# Swapping Side Chains on a Nanobody Against Pvc16

The target was the Pvc16 N-terminal domain-containing protein from *Crossiella*, and the binder was a 114-residue nanobody. Structures and binding changes alike came from a prediction model's view of each complex, not from measurement.

Target sequence: MEYSSRPERSDEPAGGVIREVDTALCRLLGSRLPQGVEVRLEPPTPTWINEANPLPAVHVFLYELRAGRSHRPARDLELSYLVAARAGSVAGEHELLGEALDALTAQESGQPVAVRLAEHGVGGLWSALGMPARAAFVISVTATLPATPDAEGAAPGGTAVPLQSDPRGWRLPS

Starting nanobody sequence: QVQLVETGGGLVQPGGSLRLSCTASGFTFSDHWVTWYRQAPGKQRELVAVISKSGSATNYTDSVRGRFTISRDNTKNMVYLQMNSLKPEDTAVYYCNVKSLGSWGQGTQVTVSS

Structure prediction before any mutation:
Amino acid sequence: MEYSSRPERSDEPAGGVIREVDTALCRLLGSRLPQGVEVRLEPPTPTWINEANPLPAVHVFLYELRAGRSHRPARDLELSYLVAARAGSVAGEHELLGEALDALTAQESGQPVAVRLAEHGVGGLWSALGMPARAAFVISVTATLPATPDAEGAAPGGTAVPLQSDPRGWRLPS
Amino acid sequence: QVQLVETGGGLVQPGGSLRLSCTASGFTFSDHWVTWYRQAPGKQRELVAVISKSGSATNYTDSVRGRFTISRDNTKNMVYLQMNSLKPEDTAVYYCNVKSLGSWGQGTQVTVSS
């Protein structure tokens, strides 16, 4: 029974918006996947594909950041994550990938981040990682950067869904 | 009305085997991941094994890996836990669970004792 009213995970010293998005994605996946399926932020590596009995895992690897829409005083950042799955067989890998897709693209109100299936594919990412091509998808996450301290209209309220935690307060609604 | 029922527990000597079954009513197992947990007296409930909707992905806690096998038969709406090379520390009540529904069964007792 570990409900700590501690919002420690949501406010961990991660360095702002990027880490807040990382945390939110891990929470979305973790809330939908059972215990015993790992969620990892590091990229897939060749060693995973050489294991005889790999543990099931979903990798959510941030590989690109782009400037998004500017709508003063706020600015958006677009984050692209490669989503790939590992399991002990191709069928298991594809099944887990589908679970991850469902978890990340579900349209639920109150989600900590807005996640969209990207309109582009993985491009050359597998080659860049030194791996043969595998089934994967890319998600795009829009995050709103806070206004800079020296900008006009300091700290307006126009942020995207911030990574809260909820802070405090609560652990996720159950 | 959603129900999960575990069967197959019993008393067995160390080194023996048991096969646990989990049956569901009121819903279709093939739409859900299924997890076996166990709880020994005075201890927290712990994960034993998990299986994906189709059975294509599985995982086990380290203490049972290589001895226990989780499987499913979606045509019979059943999930199984084959337990081999049983040890006294496997003594516990075993539960099947479907996290997406928040459902637990009543459990089946496994006792490994000489």

The site posed a mixed chemical problem. One target helix presented two acids, E95 and E99, close to the small residues A91 and G92. Beside it lay loops containing P34, Q35, G36 and P56. A binder therefore had to answer negative charge, fill shallow nonpolar surface and hydrogen-bond to exposed backbone, all within a small area.

In the starting model, the nanobody's CDR2 did much of this work. V50 packed against P34, and S56 against A91. The S52 side chain hydrogen-bonded to E95, as did S54 through both side chain and backbone. K53 formed a salt bridge with E99, and the N59 side chain bonded to the backbone of G36. From CDR1, W33 covered P34, V37, L96 and E99. In CDR3, the K99 side chain reached the backbone of G30 and L33.

## V50I, S52G and S54Y

The first mutant combined three CDR2 swaps: V50I, S52G and S54Y. It was predicted to bind worse, so the starting design remained the parent. V50 had packed on the target's P34, while S52 and S54 had both hydrogen-bonded to E95. The model could not place the new residues reliably. Glycine has no side chain to replace the S52 hydrogen bond, which may have contributed, but the three effects could not be separated.

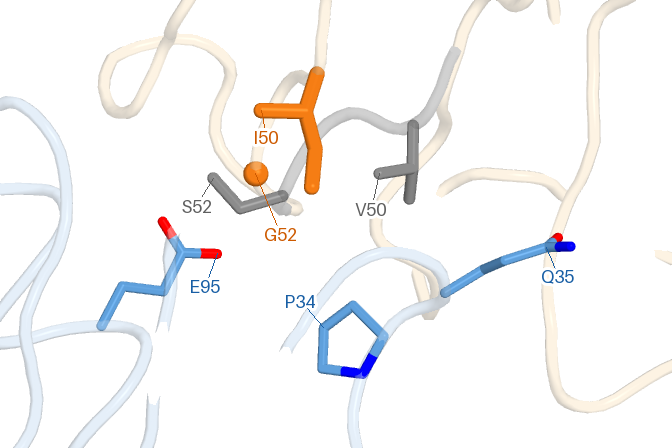
V50I and S52G near target residues P34, Q35 and E95, with the old side chains in gray, the new ones in orange and the target in blue. Throughout, dashed lines are the polar contacts of just the one model drawn; some don't hold up in repeat predictions, and the text doesn't count them.

## S52T and S56Y

The next mutant paired S52T with S56Y, again in CDR2. Together they were predicted to destabilize the complex strongly, and neither was kept. In the parent, S52 bonded to E95 and S56 sat against A91. No dependable placement emerged for either replacement. Threonine keeps serine's hydroxyl, so the much larger tyrosine beside A91 was the likelier problem, though the pair was never split.

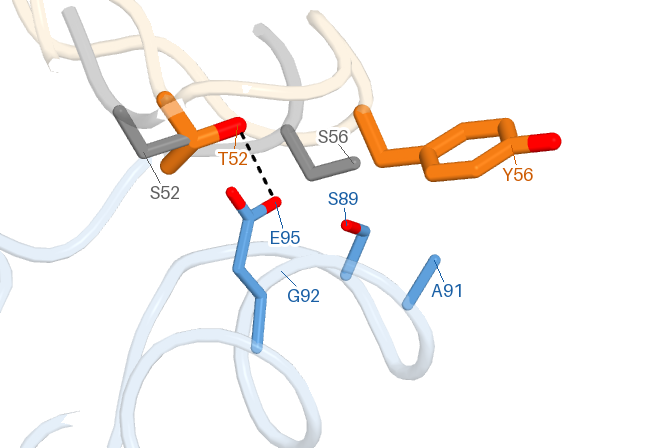
S52T and S56Y near target residues S89, A91, G92 and E95.

## G55P

This mutant carried one swap, G55P, in CDR2. It was expected to reduce affinity, and the parent stayed unchanged. G55 had made only slight contact with the target's E95, so little direct contact was at stake. The proline's position was uncertain, but its rigidity may have disturbed the loop that held neighboring residues against E95.

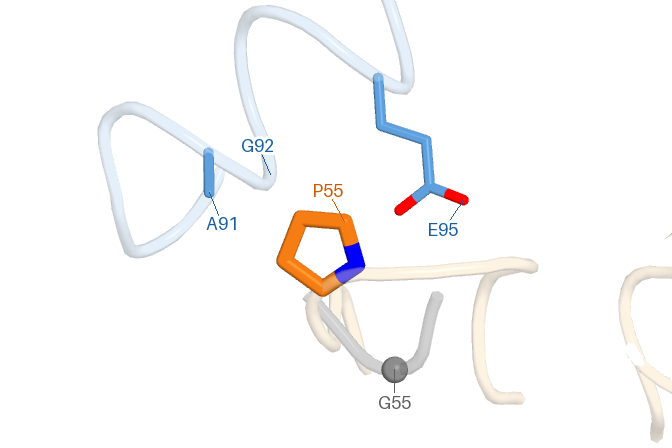
G55P, laid onto the earlier design's pose, near target residues A91, G92 and E95.

## V50F and S56I

Here V50F and S56I enlarged two CDR2 side chains. The result was a large predicted loss, and the parent was retained. V50 had rested on P34 and S56 on A91, and the model gave no trustworthy picture of what replaced those contacts. Phenylalanine may have been too bulky for the space near P34, but the contribution of each swap remained unknown.

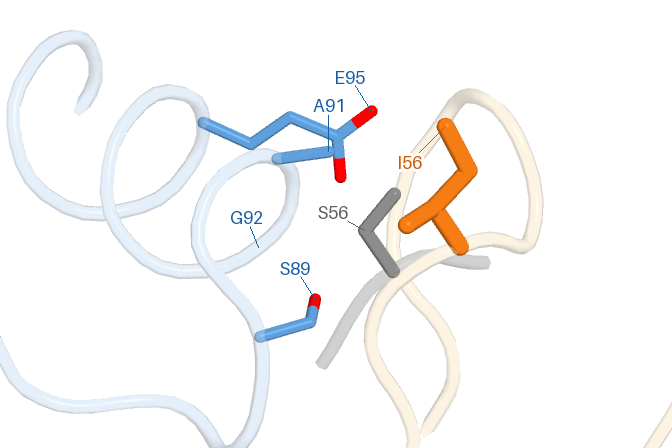
S56I near target residues S89, A91, G92 and E95.

## K53P, T58I and K99R

Two CDR2 swaps, K53P and T58I, were joined by K99R in CDR3. This mutant was predicted to bind far worse, and the parent carried on without them. K53 had paired its positive charge with E99 and used its backbone to bond to E95. T58 had only grazed P56, while the K99 side chain had bonded to the backbone of G30 and L33. The new contacts could not be resolved. Proline cannot supply lysine's charge, a plausible part of the loss, whereas arginine at 99 kept a positive charge.

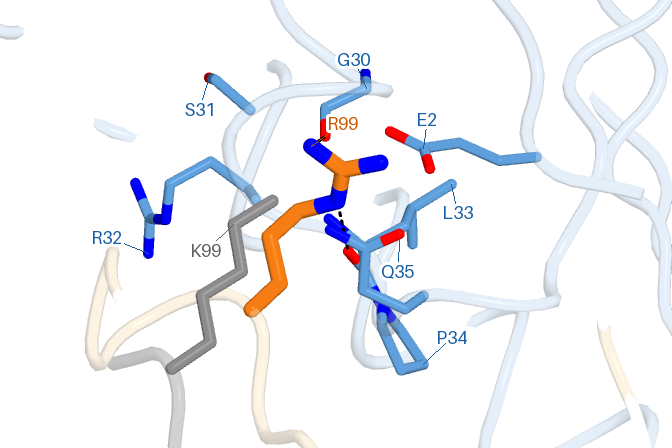
K99R near target residues G30, S31, L33 and P34.

## S54T and T58I

This mutant combined S54T and T58I in CDR2. It was predicted to stabilize the complex, and both swaps entered the new parent. T54 kept the side-chain and backbone hydrogen bonds to E95 and added packing against that same residue. I58 still made only light contact with P56. Threonine's extra methyl group probably supplied the added packing, but the gain belonged to the pair, since neither swap was tested alone.

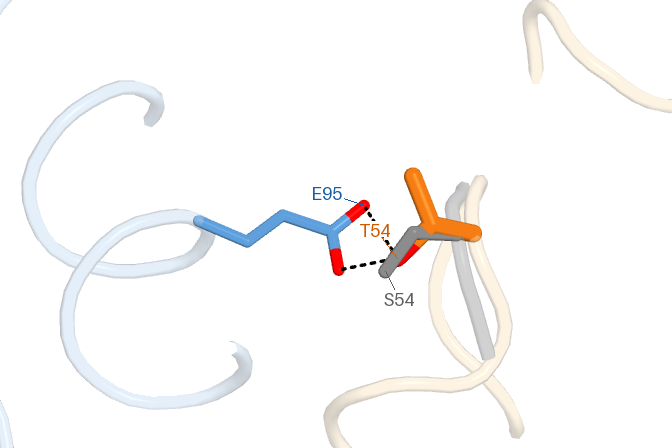
S54T near target residue E95.

## F29L, S56A and G102N

F29L in CDR1, S56A in CDR2 and G102N in CDR3 were introduced together. The mutant was expected to enhance affinity, and all three swaps joined the parent. Positions 29 and 102 had no steady target contact before or after. A56 continued to pack on A91, as S56 had. These contacts did not explain the gain, nor did they show which swap mattered.

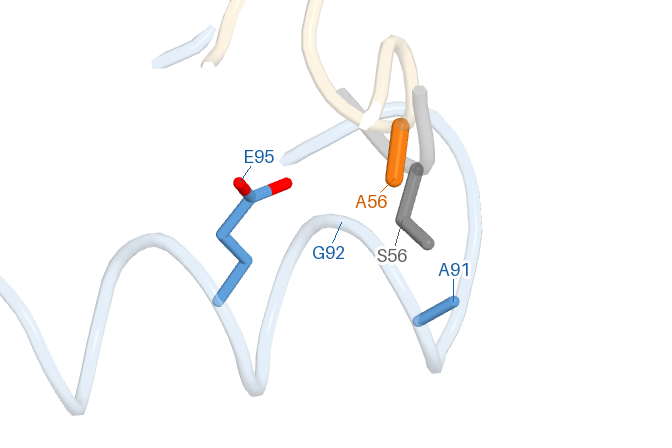
S56A near target residues A91, G92 and E95.

## V50T, T54W and N59I

The next three swaps, V50T, T54W and N59I, all fell in CDR2. Their combination brought a severe predicted loss, leaving the parent as it was. V50 had packed on P34 and G36. T54 had bonded to and packed against E95, while the N59 side chain had bonded to the backbone of G36 and its bulk had rested on P56. The model was unsure where the replacements sat. Isoleucine cannot make asparagine's side-chain hydrogen bond, so N59I may have been costly, but the blame could not be assigned.

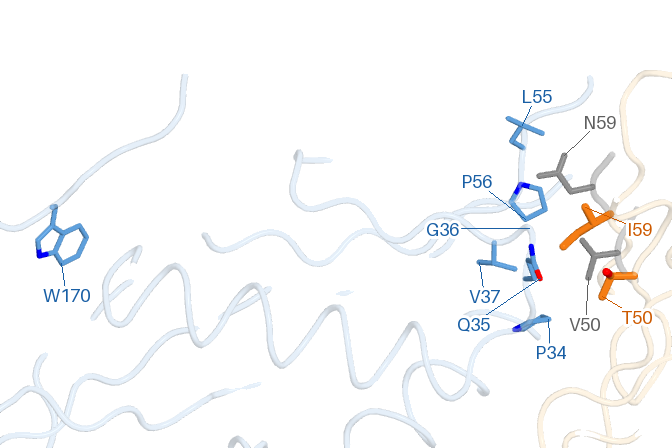
V50T and N59I near target residues P34, Q35, G36 and P56.

## T54D

A single swap, T54D, put an acid in CDR2. It was predicted to destabilize the complex greatly, and T54 stayed in the parent. The binder shifted in the model. D54 bonded to S89 instead of E95, while V50 lost its packing on P34, and S52 and K53 lost their hydrogen bonds to E95. W33 gained packing on P56 and a bond to E95, and Y37 packed on Q35, yet these did not make up the difference. Repulsion between aspartate and the like-charged E95 probably drove the change.

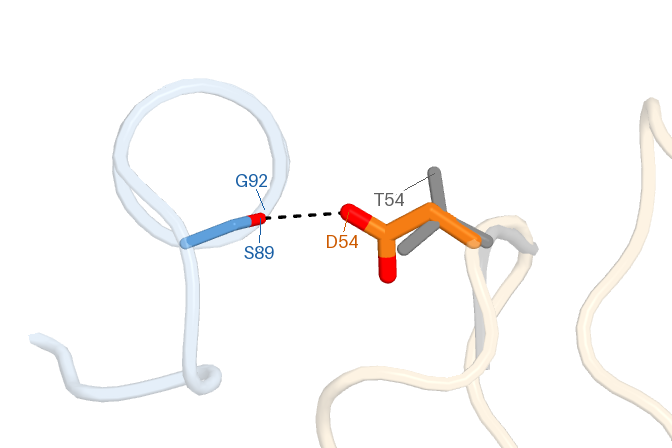
T54D near target residues S89 and G92, with the old binder laid onto the new pose.

## A57F

A57F placed an aromatic ring in CDR2. The mutant was predicted to bind far worse, so A57 was kept. That alanine had lightly touched A87, G92 and E95. The ring's placement was too uncertain to describe its contacts, but its size was probably excessive for this close-fitting spot.

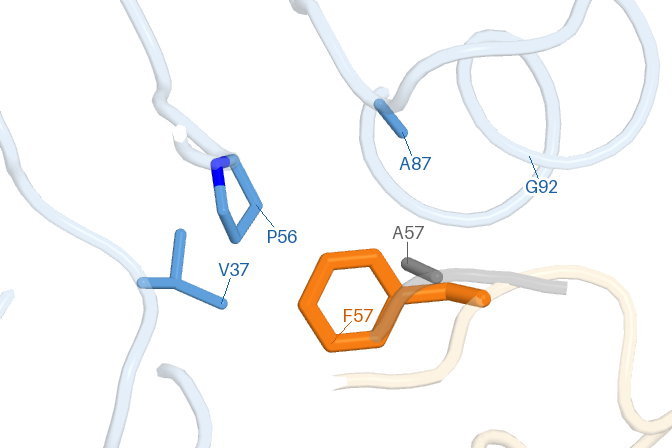
A57F near target residues V37, P56, A87 and G92.

## A56G and K99I

This mutant joined A56G in CDR2 to K99I in CDR3. A predicted loss followed, and the parent did not change. A56 had packed on A91. G56 gave that up, although its backbone gained a hydrogen bond to S89. K99 had bonded to the backbone of G30 and L33, whereas I99 merely skimmed G30, S31, L33 and P34. Isoleucine's nonpolar side chain could not replace lysine's hydrogen bonds, a likely contributor, though the swaps were not separated.

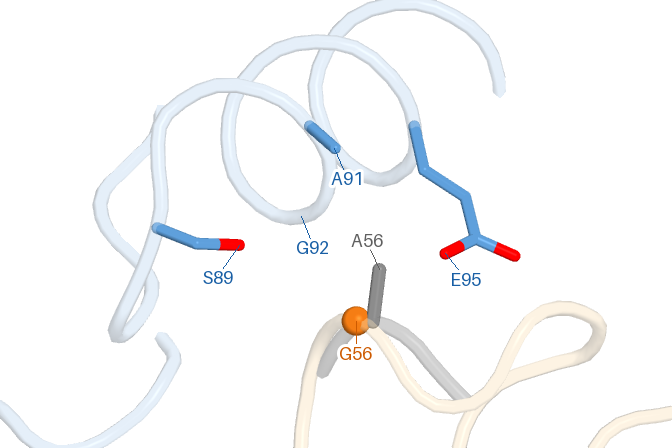
A56G near target residues S89, A91, G92 and E95.

## G55F

G55F replaced CDR2's glycine with a large aromatic residue. It was expected to reduce affinity sharply, and G55 remained in the parent. The glycine had made just a slight contact with E95. Nothing reliable could be read about the ring's position. Its bulk may have upset a loop that suited a residue without a side chain.

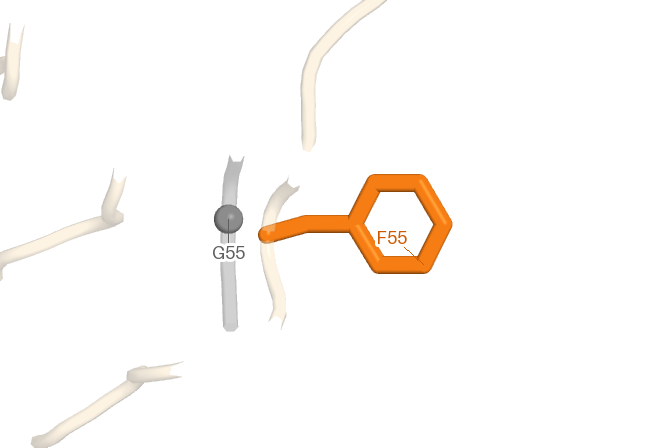
G55F, with no target residue close enough to be drawn.

## K53P and A56D

K53P and A56D changed two CDR2 positions at once. The mutant was predicted to bind worse, and neither swap was carried forward. K53 had formed the salt bridge with E99 and a backbone hydrogen bond to E95, while P53 only brushed E95. D56 still packed on A91, as A56 had, but brought negative charge close to E95. Poorer charge matching with the acidic helix was the likely cause, with the share of each swap unresolved.

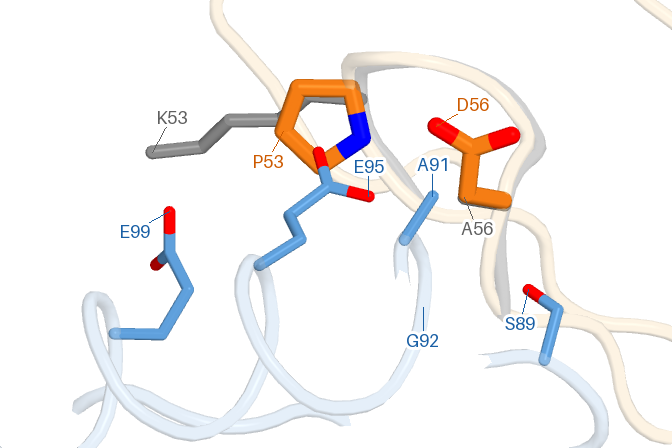
K53P and A56D near target residues A91, E95 and E99.

## V50T and I58F

V50T and I58F formed the next CDR2 pair. Predicted affinity was essentially unchanged, so the parent kept V50 and I58. T50 packed on P34 and G36 just as V50 had, and F58 touched P56 as lightly as I58. Threonine and valine are similar in size, which may explain the preserved packing at position 50.

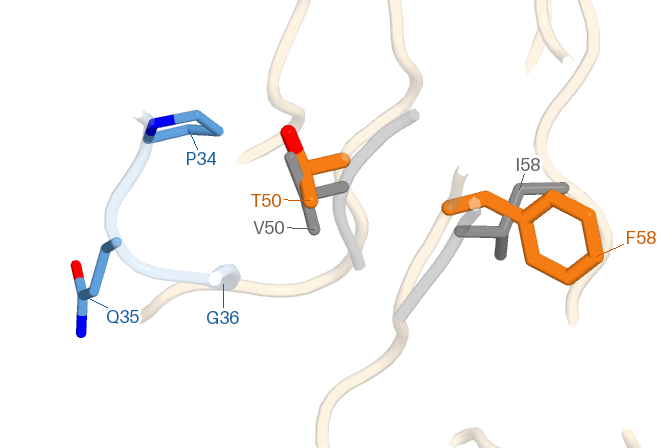
V50T and I58F near target residues P34, Q35 and G36.

## A57V

A57V made a modest increase in side-chain size within CDR2. The model forecast a gain in binding, and V57 entered the parent. Alanine had only light contact with A87, G92 and E95, whereas valine packed on P56 and G92. Its extra nonpolar surface probably accounted for the improvement, and here a single swap isolated the effect.

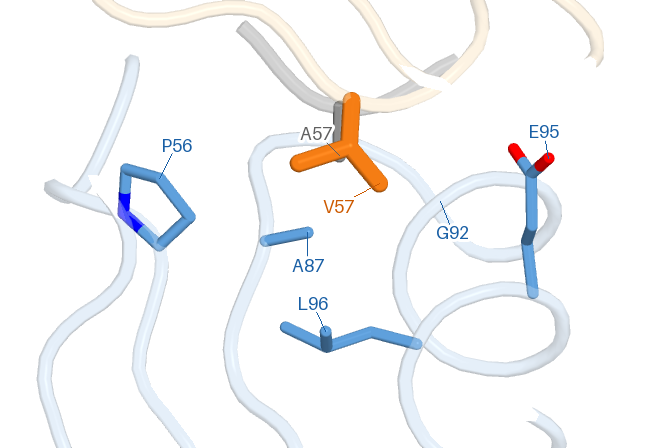
A57V near target residues P56, A87, G92 and E95.

## A56L

A56L enlarged the CDR2 side chain facing A91. It was predicted to bind about as well as the parent, which therefore kept A56. Both alanine and leucine packed on A91. Elsewhere, K53 gained packing on E99 and K99 gained packing on S31. Why these additions brought no predicted benefit was not clear from the contacts.

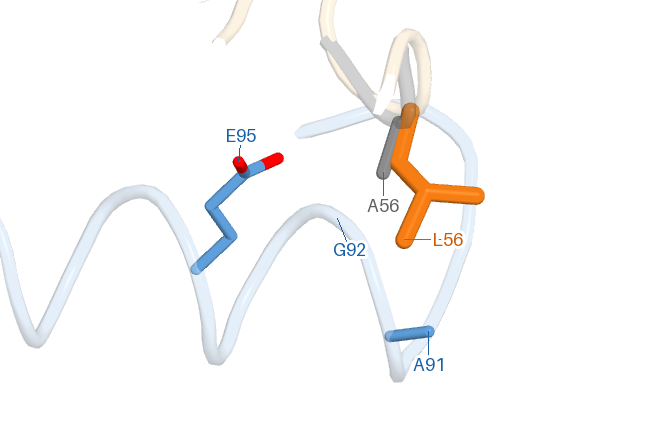
A56L near target residues A91, G92 and E95.

## The best design and what this target wants

The overall best was the parent carrying F29L, S54T, S56A, A57V, T58I and G102N. It was predicted to bind far better than the starting nanobody.

Final nanobody sequence: QVQLVETGGGLVQPGGSLRLSCTASGFTLSDHWVTWYRQAPGKQRELVAVISKTGAVINYTDSVRGRFTISRDNTKNMVYLQMNSLKPEDTAVYYCNVKSLNSWGQGTQVTVSS

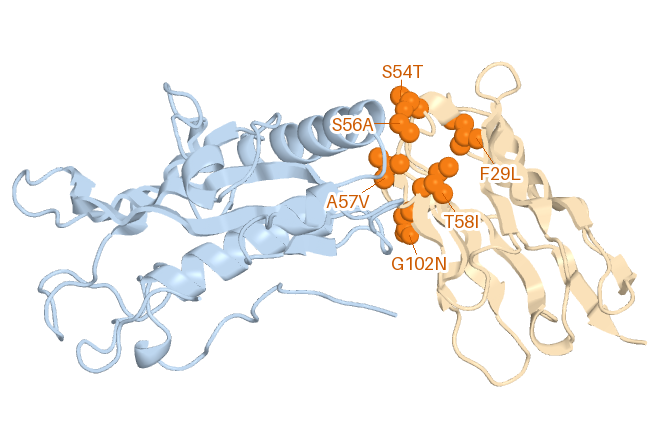
The whole final complex, with the target in pale blue, the binder in pale orange and the side chains that differ from the start as orange spheres.

The predictions favored a CDR2 that met the acidic helix with hydrogen bonds and positive charge. At 54, threonine fitted this role, while aspartate alone was clearly unfavorable. S52 also bonded to E95, and K53 bridged to E99. Swaps at these two positions appeared only in losing combinations, so keeping serine and lysine was the cautious choice.

The nonpolar contacts called for measured size. Valine at 57 was favored over alanine, and phenylalanine was strongly disfavored. At 50, valine packed well on P34 and G36, and threonine was tolerated in one pair. At 56, alanine sufficed and leucine added no predicted benefit. Glycine, aspartate, isoleucine and tyrosine there all occurred in losing combinations, so their separate effects remained uncertain. G55 was best left alone, since proline and phenylalanine each lowered predicted binding.

Around this center, W33 covered the surface from P34 to E99, while N59 and K99 offered polar side chains to the target's backbone. Replacing either of those two coincided with predicted losses, but always alongside other swaps. The main things to avoid were added negative charge near E95, large aromatics at 55 or 57, and the loss of polar groups that already had partners.